Shikimate kinase is a bacterial enzyme that phosphorylates shikimate on the pathway to the aromatic amino acids.

Target sequence: MSSDHVISLIGFPGSGKSTVGVLLAKRLGLEFIDTDLLIQTREHATLAEIIAASDHHNLRRIEEQVLLDMPIGPSVISTGGSVVYSPTAMERLKKVSTVVYLRATYVTVEYRISLAPDRGIASGADETLADIYSERIPLYEQYADITVDVDNTPAETLAGQITALVDAQ

The site combines two helical stretches of the target, one bearing Y106, V107 and E110 and the other running from A130 to I137, with neighbouring loop residues such as T105, E127 and T128. A polar segment from D149 to T153 completes the surface.

The starting design is a 66-residue minibinder: SLTYREILERLILRLVILRKRAKKAGRPRLAEAIEKVVKAVVEAERIVKEEMAERKATGEEPEDEQ

Modelled complex:
Amino acid sequence: MSSDHVISLIGFPGSGKSTVGVLLAKRLGLEFIDTDLLIQTREHATLAEIIAASDHHNLRRIEEQVLLDMPIGPSVISTGGSVVYSPTAMERLKKVSTVVYLRATYVTVEYRISLAPDRGIASGADETLADIYSERIPLYEQYADITVDVDNTPAETLAGQITALVDAQ
Amino acid sequence: SLTYREILERLILRLVILRKRAKKAGRPRLAEAIEKVVKAVVEAERIVKEEMAERKATGEEPEDEQ
């Protein structure tokens, strides 16, 4: 059965947004959009290259503009982990979609990030992972319409849980 | 009641906030001491995660952590 849902996934890098997002889109018959990939194709560079050419504040500004400009129809949107720093982008997403927070524990995030050491993390020079995690958690909680816990739960099971929760809205 | 994991997550958040406050107040020795506590709590969370993974591998349900 086709769906008219617009679902935006938020969460810390390593929470499984793209993996769960693809499975959710497949389950619901929706387009899948990864905003990191959209940024990279529009900028003709990886996120790490964009940060290296400038800084992480510039990446956040580009991300905000992409989220404000992109056309949004029925889809699952996987957002960057720092999108919650833009109140304007988040208010658009809240208006047009159900915002689902993929909540992962610190240790899960730490482990998942360690598996991708070349990934560009948009953070300040003196910020530890714990600093960034603690700063972002309240923002994810603030914007979430739905929260699901990802620890020790297969991505297919999460997609089913999200489907049920979105349908119950 | 909160699980071990939920309690440890709350501790991490509170301790990092406290460390940031100490840094902002110009108390670097206090901030360093708090950082050591953060690392210990993170290690405890790692142990909880490993024990849950072991239970899952043996077919036990993780719901007994209440």

All structures and changes in binding described here come from computation, not from experiment. Each candidate is made from the best design so far, the incumbent, and compared with it. The starting design, whose placement on the target is uncertain, is the first incumbent.

K20Y, in the binder's first helix, is expected to reduce affinity. The substitution exchanges a flexible, positively charged side chain for a neutral aromatic ring. Neither version can be placed reliably on the target, so no particular contact accounts for the difference.

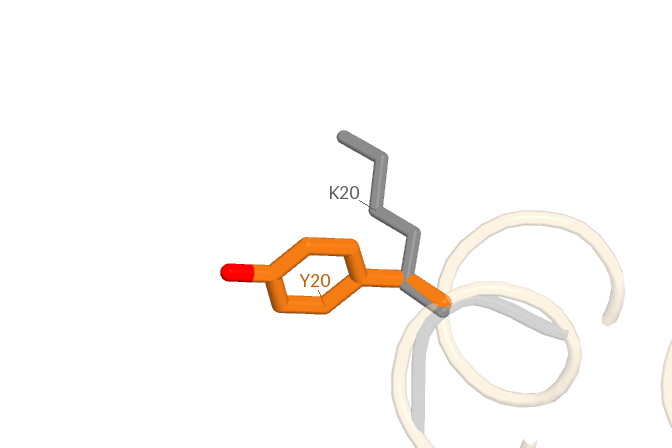
K20Y is shown with the old binder laid onto the new pose, the old side chain gray and the new one orange; target residues, blue in close-ups, are too distant to appear here. Throughout, dashed lines are the polar contacts of just the one model drawn; the discussion ignores those that don't recur across predictions.

The predicted effect of R19H is negative. Histidine is shorter than arginine and mostly uncharged at neutral pH, so a loss of reach or charge may be responsible. Without a dependable model of either complex, this remains conjecture.

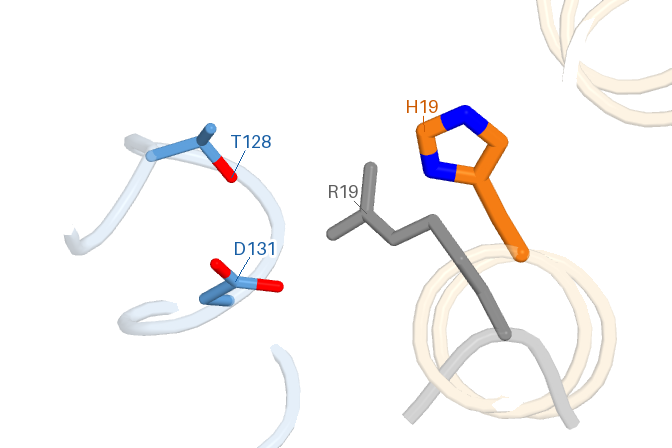
R19H is shown with target residues T128 and D131.

K20Q is predicted to be damaging. Glutamine keeps much of lysine's flexibility and is polar, but carries no charge, and the binding mode stays unresolved. That two quite different neutral residues both fall behind lysine suggests that positive charge is useful at binder position 20.

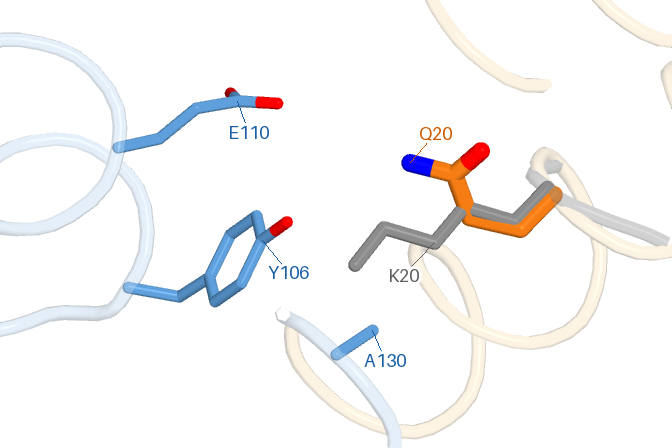
K20Q appears with target Y106, E110 and A130, the old binder laid onto the new pose.

The candidate carrying V16E is expected to have reduced affinity. A small hydrophobic side chain on the first helix becomes a carboxylate, which is costly to withdraw from water. No trustworthy contacts are available to test that explanation, and the starting design remains the incumbent.

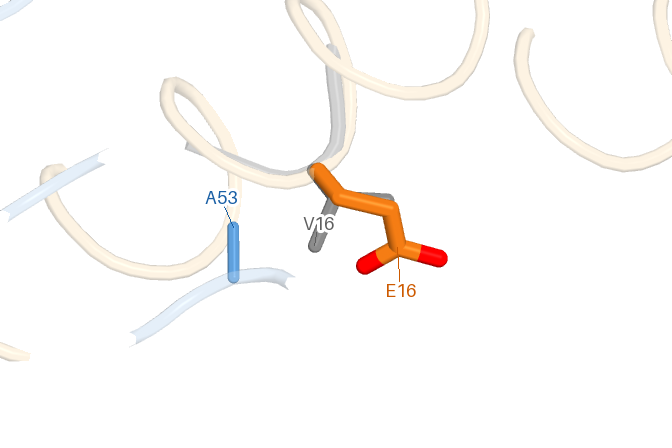
V16E appears with target A53, the old binder laid onto the new pose.

K49L, in the second helix, is expected to enhance affinity greatly. Whereas the lysine version has no settled position, this candidate docks in a defined way: L49 rests against target T105, V107 and D151 and makes a backbone hydrogen bond to N152. Leucine plausibly suits the methyl groups of T105 and V107, covering them without burying a charge. K49L is carried forward in the new incumbent.

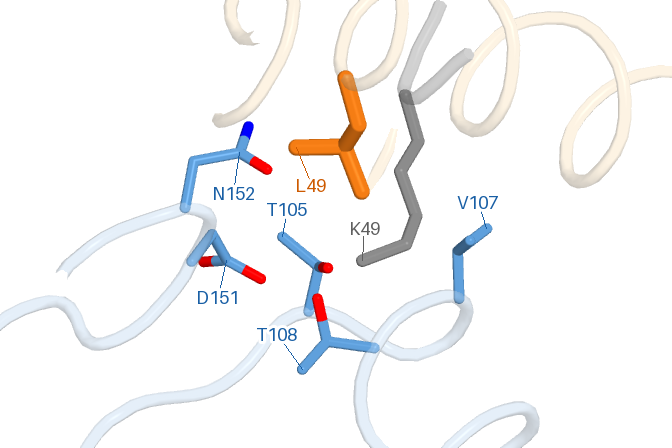
K49L is shown among target residues T105, V107, T108, D151 and N152.

E9S is predicted to be severely damaging. In the incumbent, E9 of the first helix lies against target T105 and Y133, forming hydrogen bonds to Y133 and to the backbone of Y106. With serine, the binder no longer has a well-defined placement. Serine can form hydrogen bonds too, but is probably too short to bridge these two parts of the target.

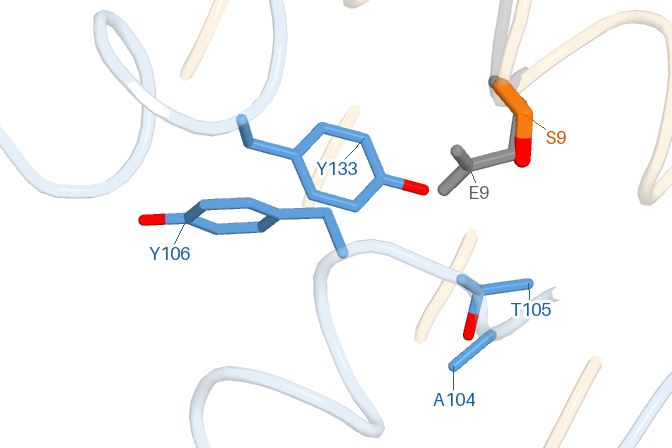
E9S is shown with target A104, T105, Y106 and Y133.

For E45F, the predicted effect is strongly negative. Binder E45, a helical turn from L49, contacts target T105 and V107 and hydrogen-bonds to the backbone of Y106 and V107. Phenylalanine offers backbone amides no comparable acceptor, which may explain why the candidate cannot be docked with confidence.

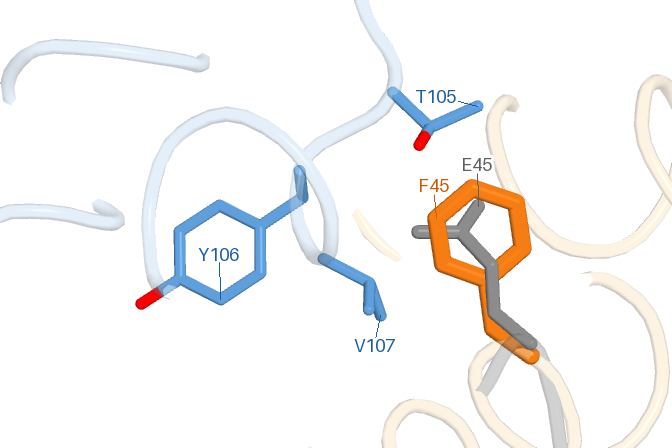
E45F is laid onto the earlier design's pose, beside target T105, Y106 and V107.

L49F is expected to reduce affinity sharply. The incumbent's leucine fits against target T105, V107 and D151, while phenylalanine leaves the binding mode uncertain. Hydrophobicity alone thus appears insufficient here, and the larger, rigid ring may not fit the space that leucine occupies.

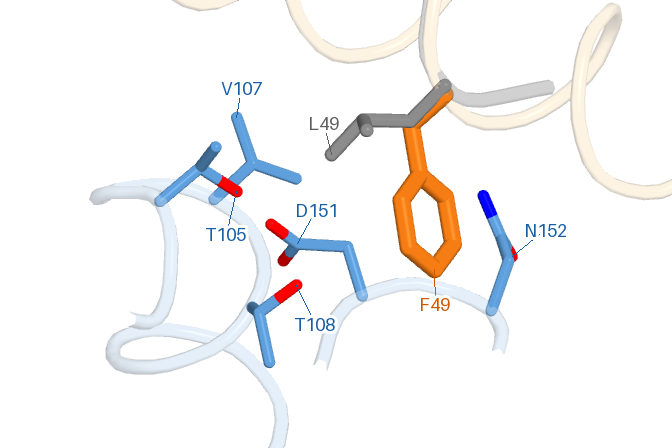
L49F is shown with target residues T105, V107, T108, D151 and N152.

A large loss of affinity is predicted for E45I. Isoleucine could in principle pack against target T105 and V107, but its side chain cannot reproduce glutamate's hydrogen bonds to the backbone of Y106 and V107, and no reliable complex emerges. Since aromatic and aliphatic replacements both fare badly, the carboxylate is probably what matters at binder position 45.

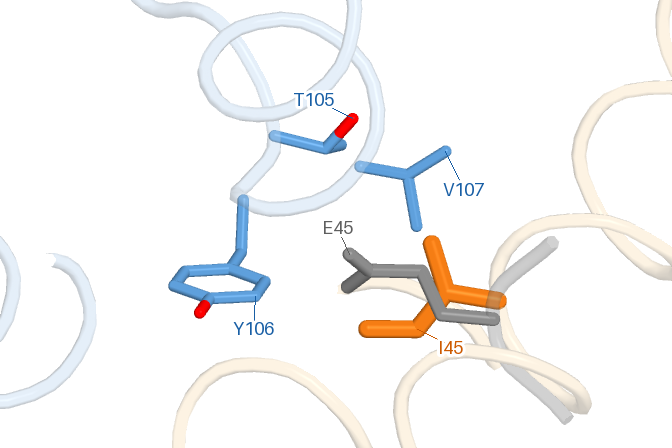
E45I is shown beside target T105, Y106 and V107.

R5K is predicted to be tolerated, with little change either way. Binder R5 touches target T105 and D149 and forms a salt bridge with the latter. Lysine keeps the T105 contact and pairs with D151 instead, while binder E45 loses its hydrogen bond to the Y106 backbone. With two aspartates within reach, either basic residue seems able to find a partner. The incumbent retains arginine.

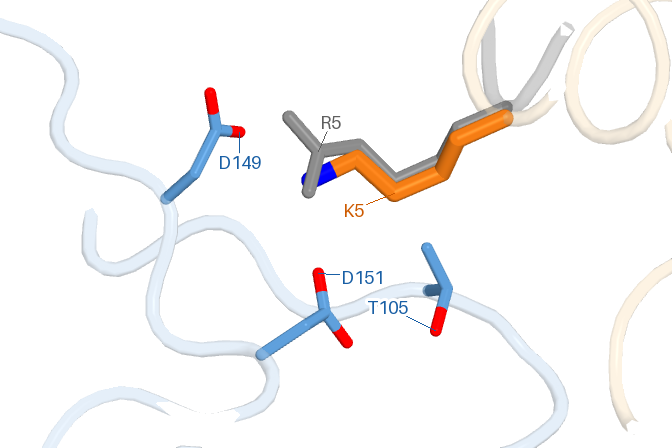
R5K is shown with target T105, D149 and D151.

M52E is predicted to be advantageous. Methionine at this position in the second helix only grazes target N152, whereas glutamate forms a hydrogen bond with it. Elsewhere, binder R5 gains contact with target D151 but loses its salt bridge to D149, and binder E45 loses its bond to the Y106 backbone. A polar partner for the asparagine amide plausibly outweighs these losses. The incumbent becomes K49L/M52E.

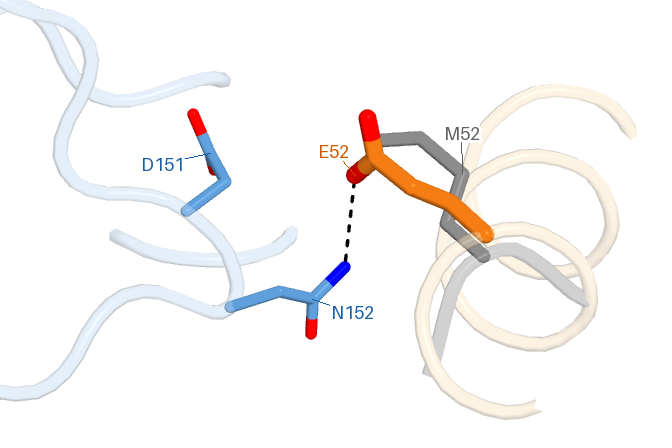
M52E is shown next to target D151 and N152.

The predicted effect of L49T is strongly negative. Leucine's packing against target T105, V107 and D151 gives way to an uncertain placement of the whole binder. Threonine is shorter, more polar and less favourable in a helix. Taken with lysine and phenylalanine, it suggests that position 49 needs a nonpolar side chain of about leucine's size and shape.

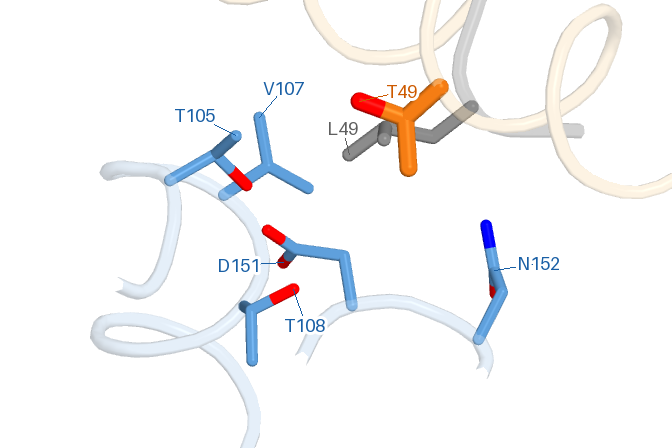
L49T is shown among target T105, V107, T108, D151 and N152.

E6Q is expected to leave affinity essentially unchanged. Neither glutamate nor glutamine at this position in the first helix makes a persistent contact with the target, so removing the charge apparently matters little. The substitution is not carried forward.

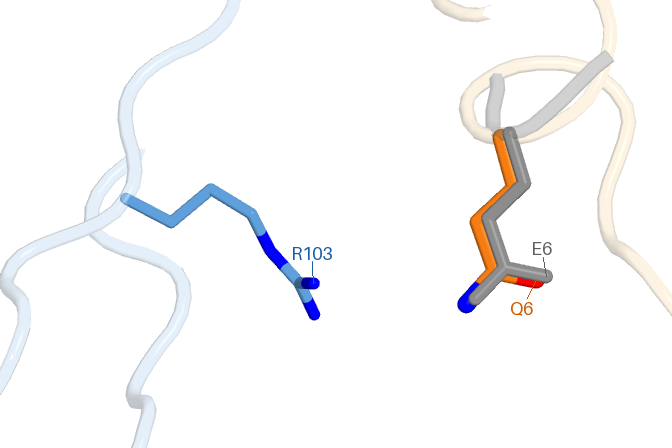
E6Q is shown with target residue R103.

V42W is predicted to be highly damaging. In the incumbent, V42 of the second helix sits against the ring of target Y106; with tryptophan, the complex is no longer well defined. The bulky indole probably overfills a close contact and may hold the neighbouring interface residues away from their partners.

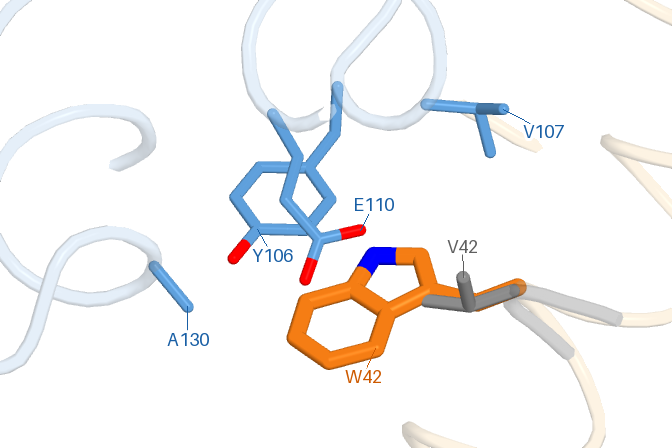
V42W is shown with target Y106, V107, E110 and A130.

For D64E, the predicted effect is neutral. The position lies in the loop at the binder's C-terminal end, where neither acid engages the target consistently. Adding a methylene group preserves the charge and offers no evident benefit, and the incumbent stands.

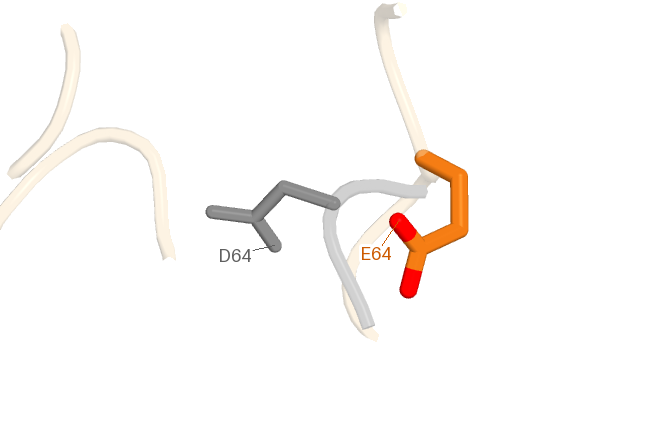
D64E is shown with no target residue near enough to be drawn.

I17P is expected to enhance affinity. Isoleucine has no lasting contact with the target, but proline packs against S134. In addition, binder K20 gains a salt bridge with target E127, and binder E45 recovers its hydrogen bond to the Y106 backbone. Proline usually disrupts helices because it lacks an amide hydrogen; here it may bend the first helix in a way that improves the fit. The substitution is kept.

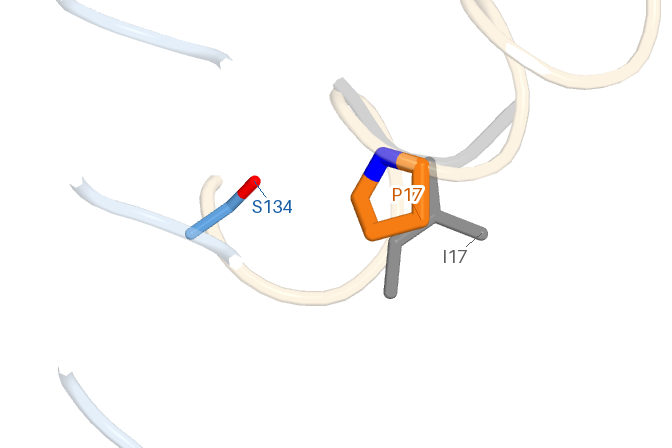
I17P is shown beside target S134.

The best design overall is I17P/K49L/M52E, which has a confidently modelled interface and is predicted to bind far better than the starting design.

Its sequence is: SLTYREILERLILRLVPLRKRAKKAGRPRLAEAIEKVVKAVVEAERIVLEEEAERKATGEEPEDEQ

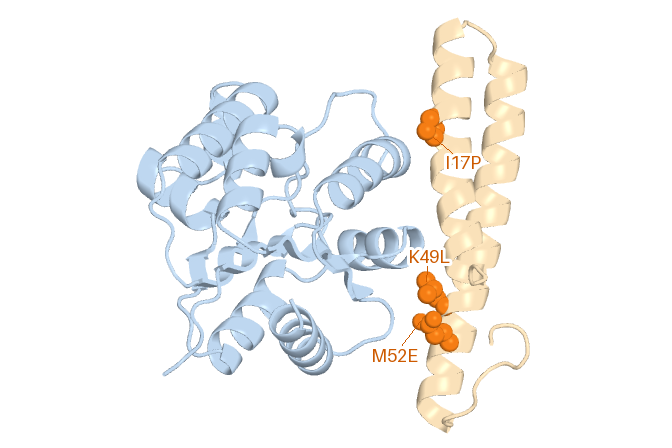
The whole final complex is shown with the target pale blue, the binder pale orange and the side chains that differ from the start as orange spheres.

The predictions favour a binder that surrounds target T105, Y106 and V107 with hydrogen-bond acceptors and modestly sized hydrophobic groups. Binder E9 and E45 supply the acceptors, both reaching the target backbone and E9 also bonding to Y133. Binder L49 covers T105 and V107, while V42 meets Y106. Shortening E9 to serine, making position 45 hydrophobic, enlarging V42 to tryptophan, or placing lysine, threonine or phenylalanine at position 49 each carries a heavy predicted penalty.

Around this centre, the models favour complementary charges and polar groups. Binder R5, R19, K20 and R46 pair with target D151, D131, E127 and E110, respectively. Lysine serves about as well at position 5, whereas the replacements tried at 19 and 20 are unfavourable, although they were assessed only while the binding mode was uncertain. Glutamate is preferred to methionine at binder position 52, where it bonds to target N152, and binder K56 adds bonds to T153 and the N152 backbone.

Along the target helix from A130 to I137, the modelled interface relies on nonpolar packing by binder L13, V16 and P17, with proline preferred to isoleucine at 17 and glutamate best avoided at 16. The roles of L13, R46 and K56 rest on modelled contacts alone, since none is varied. Binder positions 6 and 64, which lack stable target contacts, are predicted to tolerate conservative substitutions.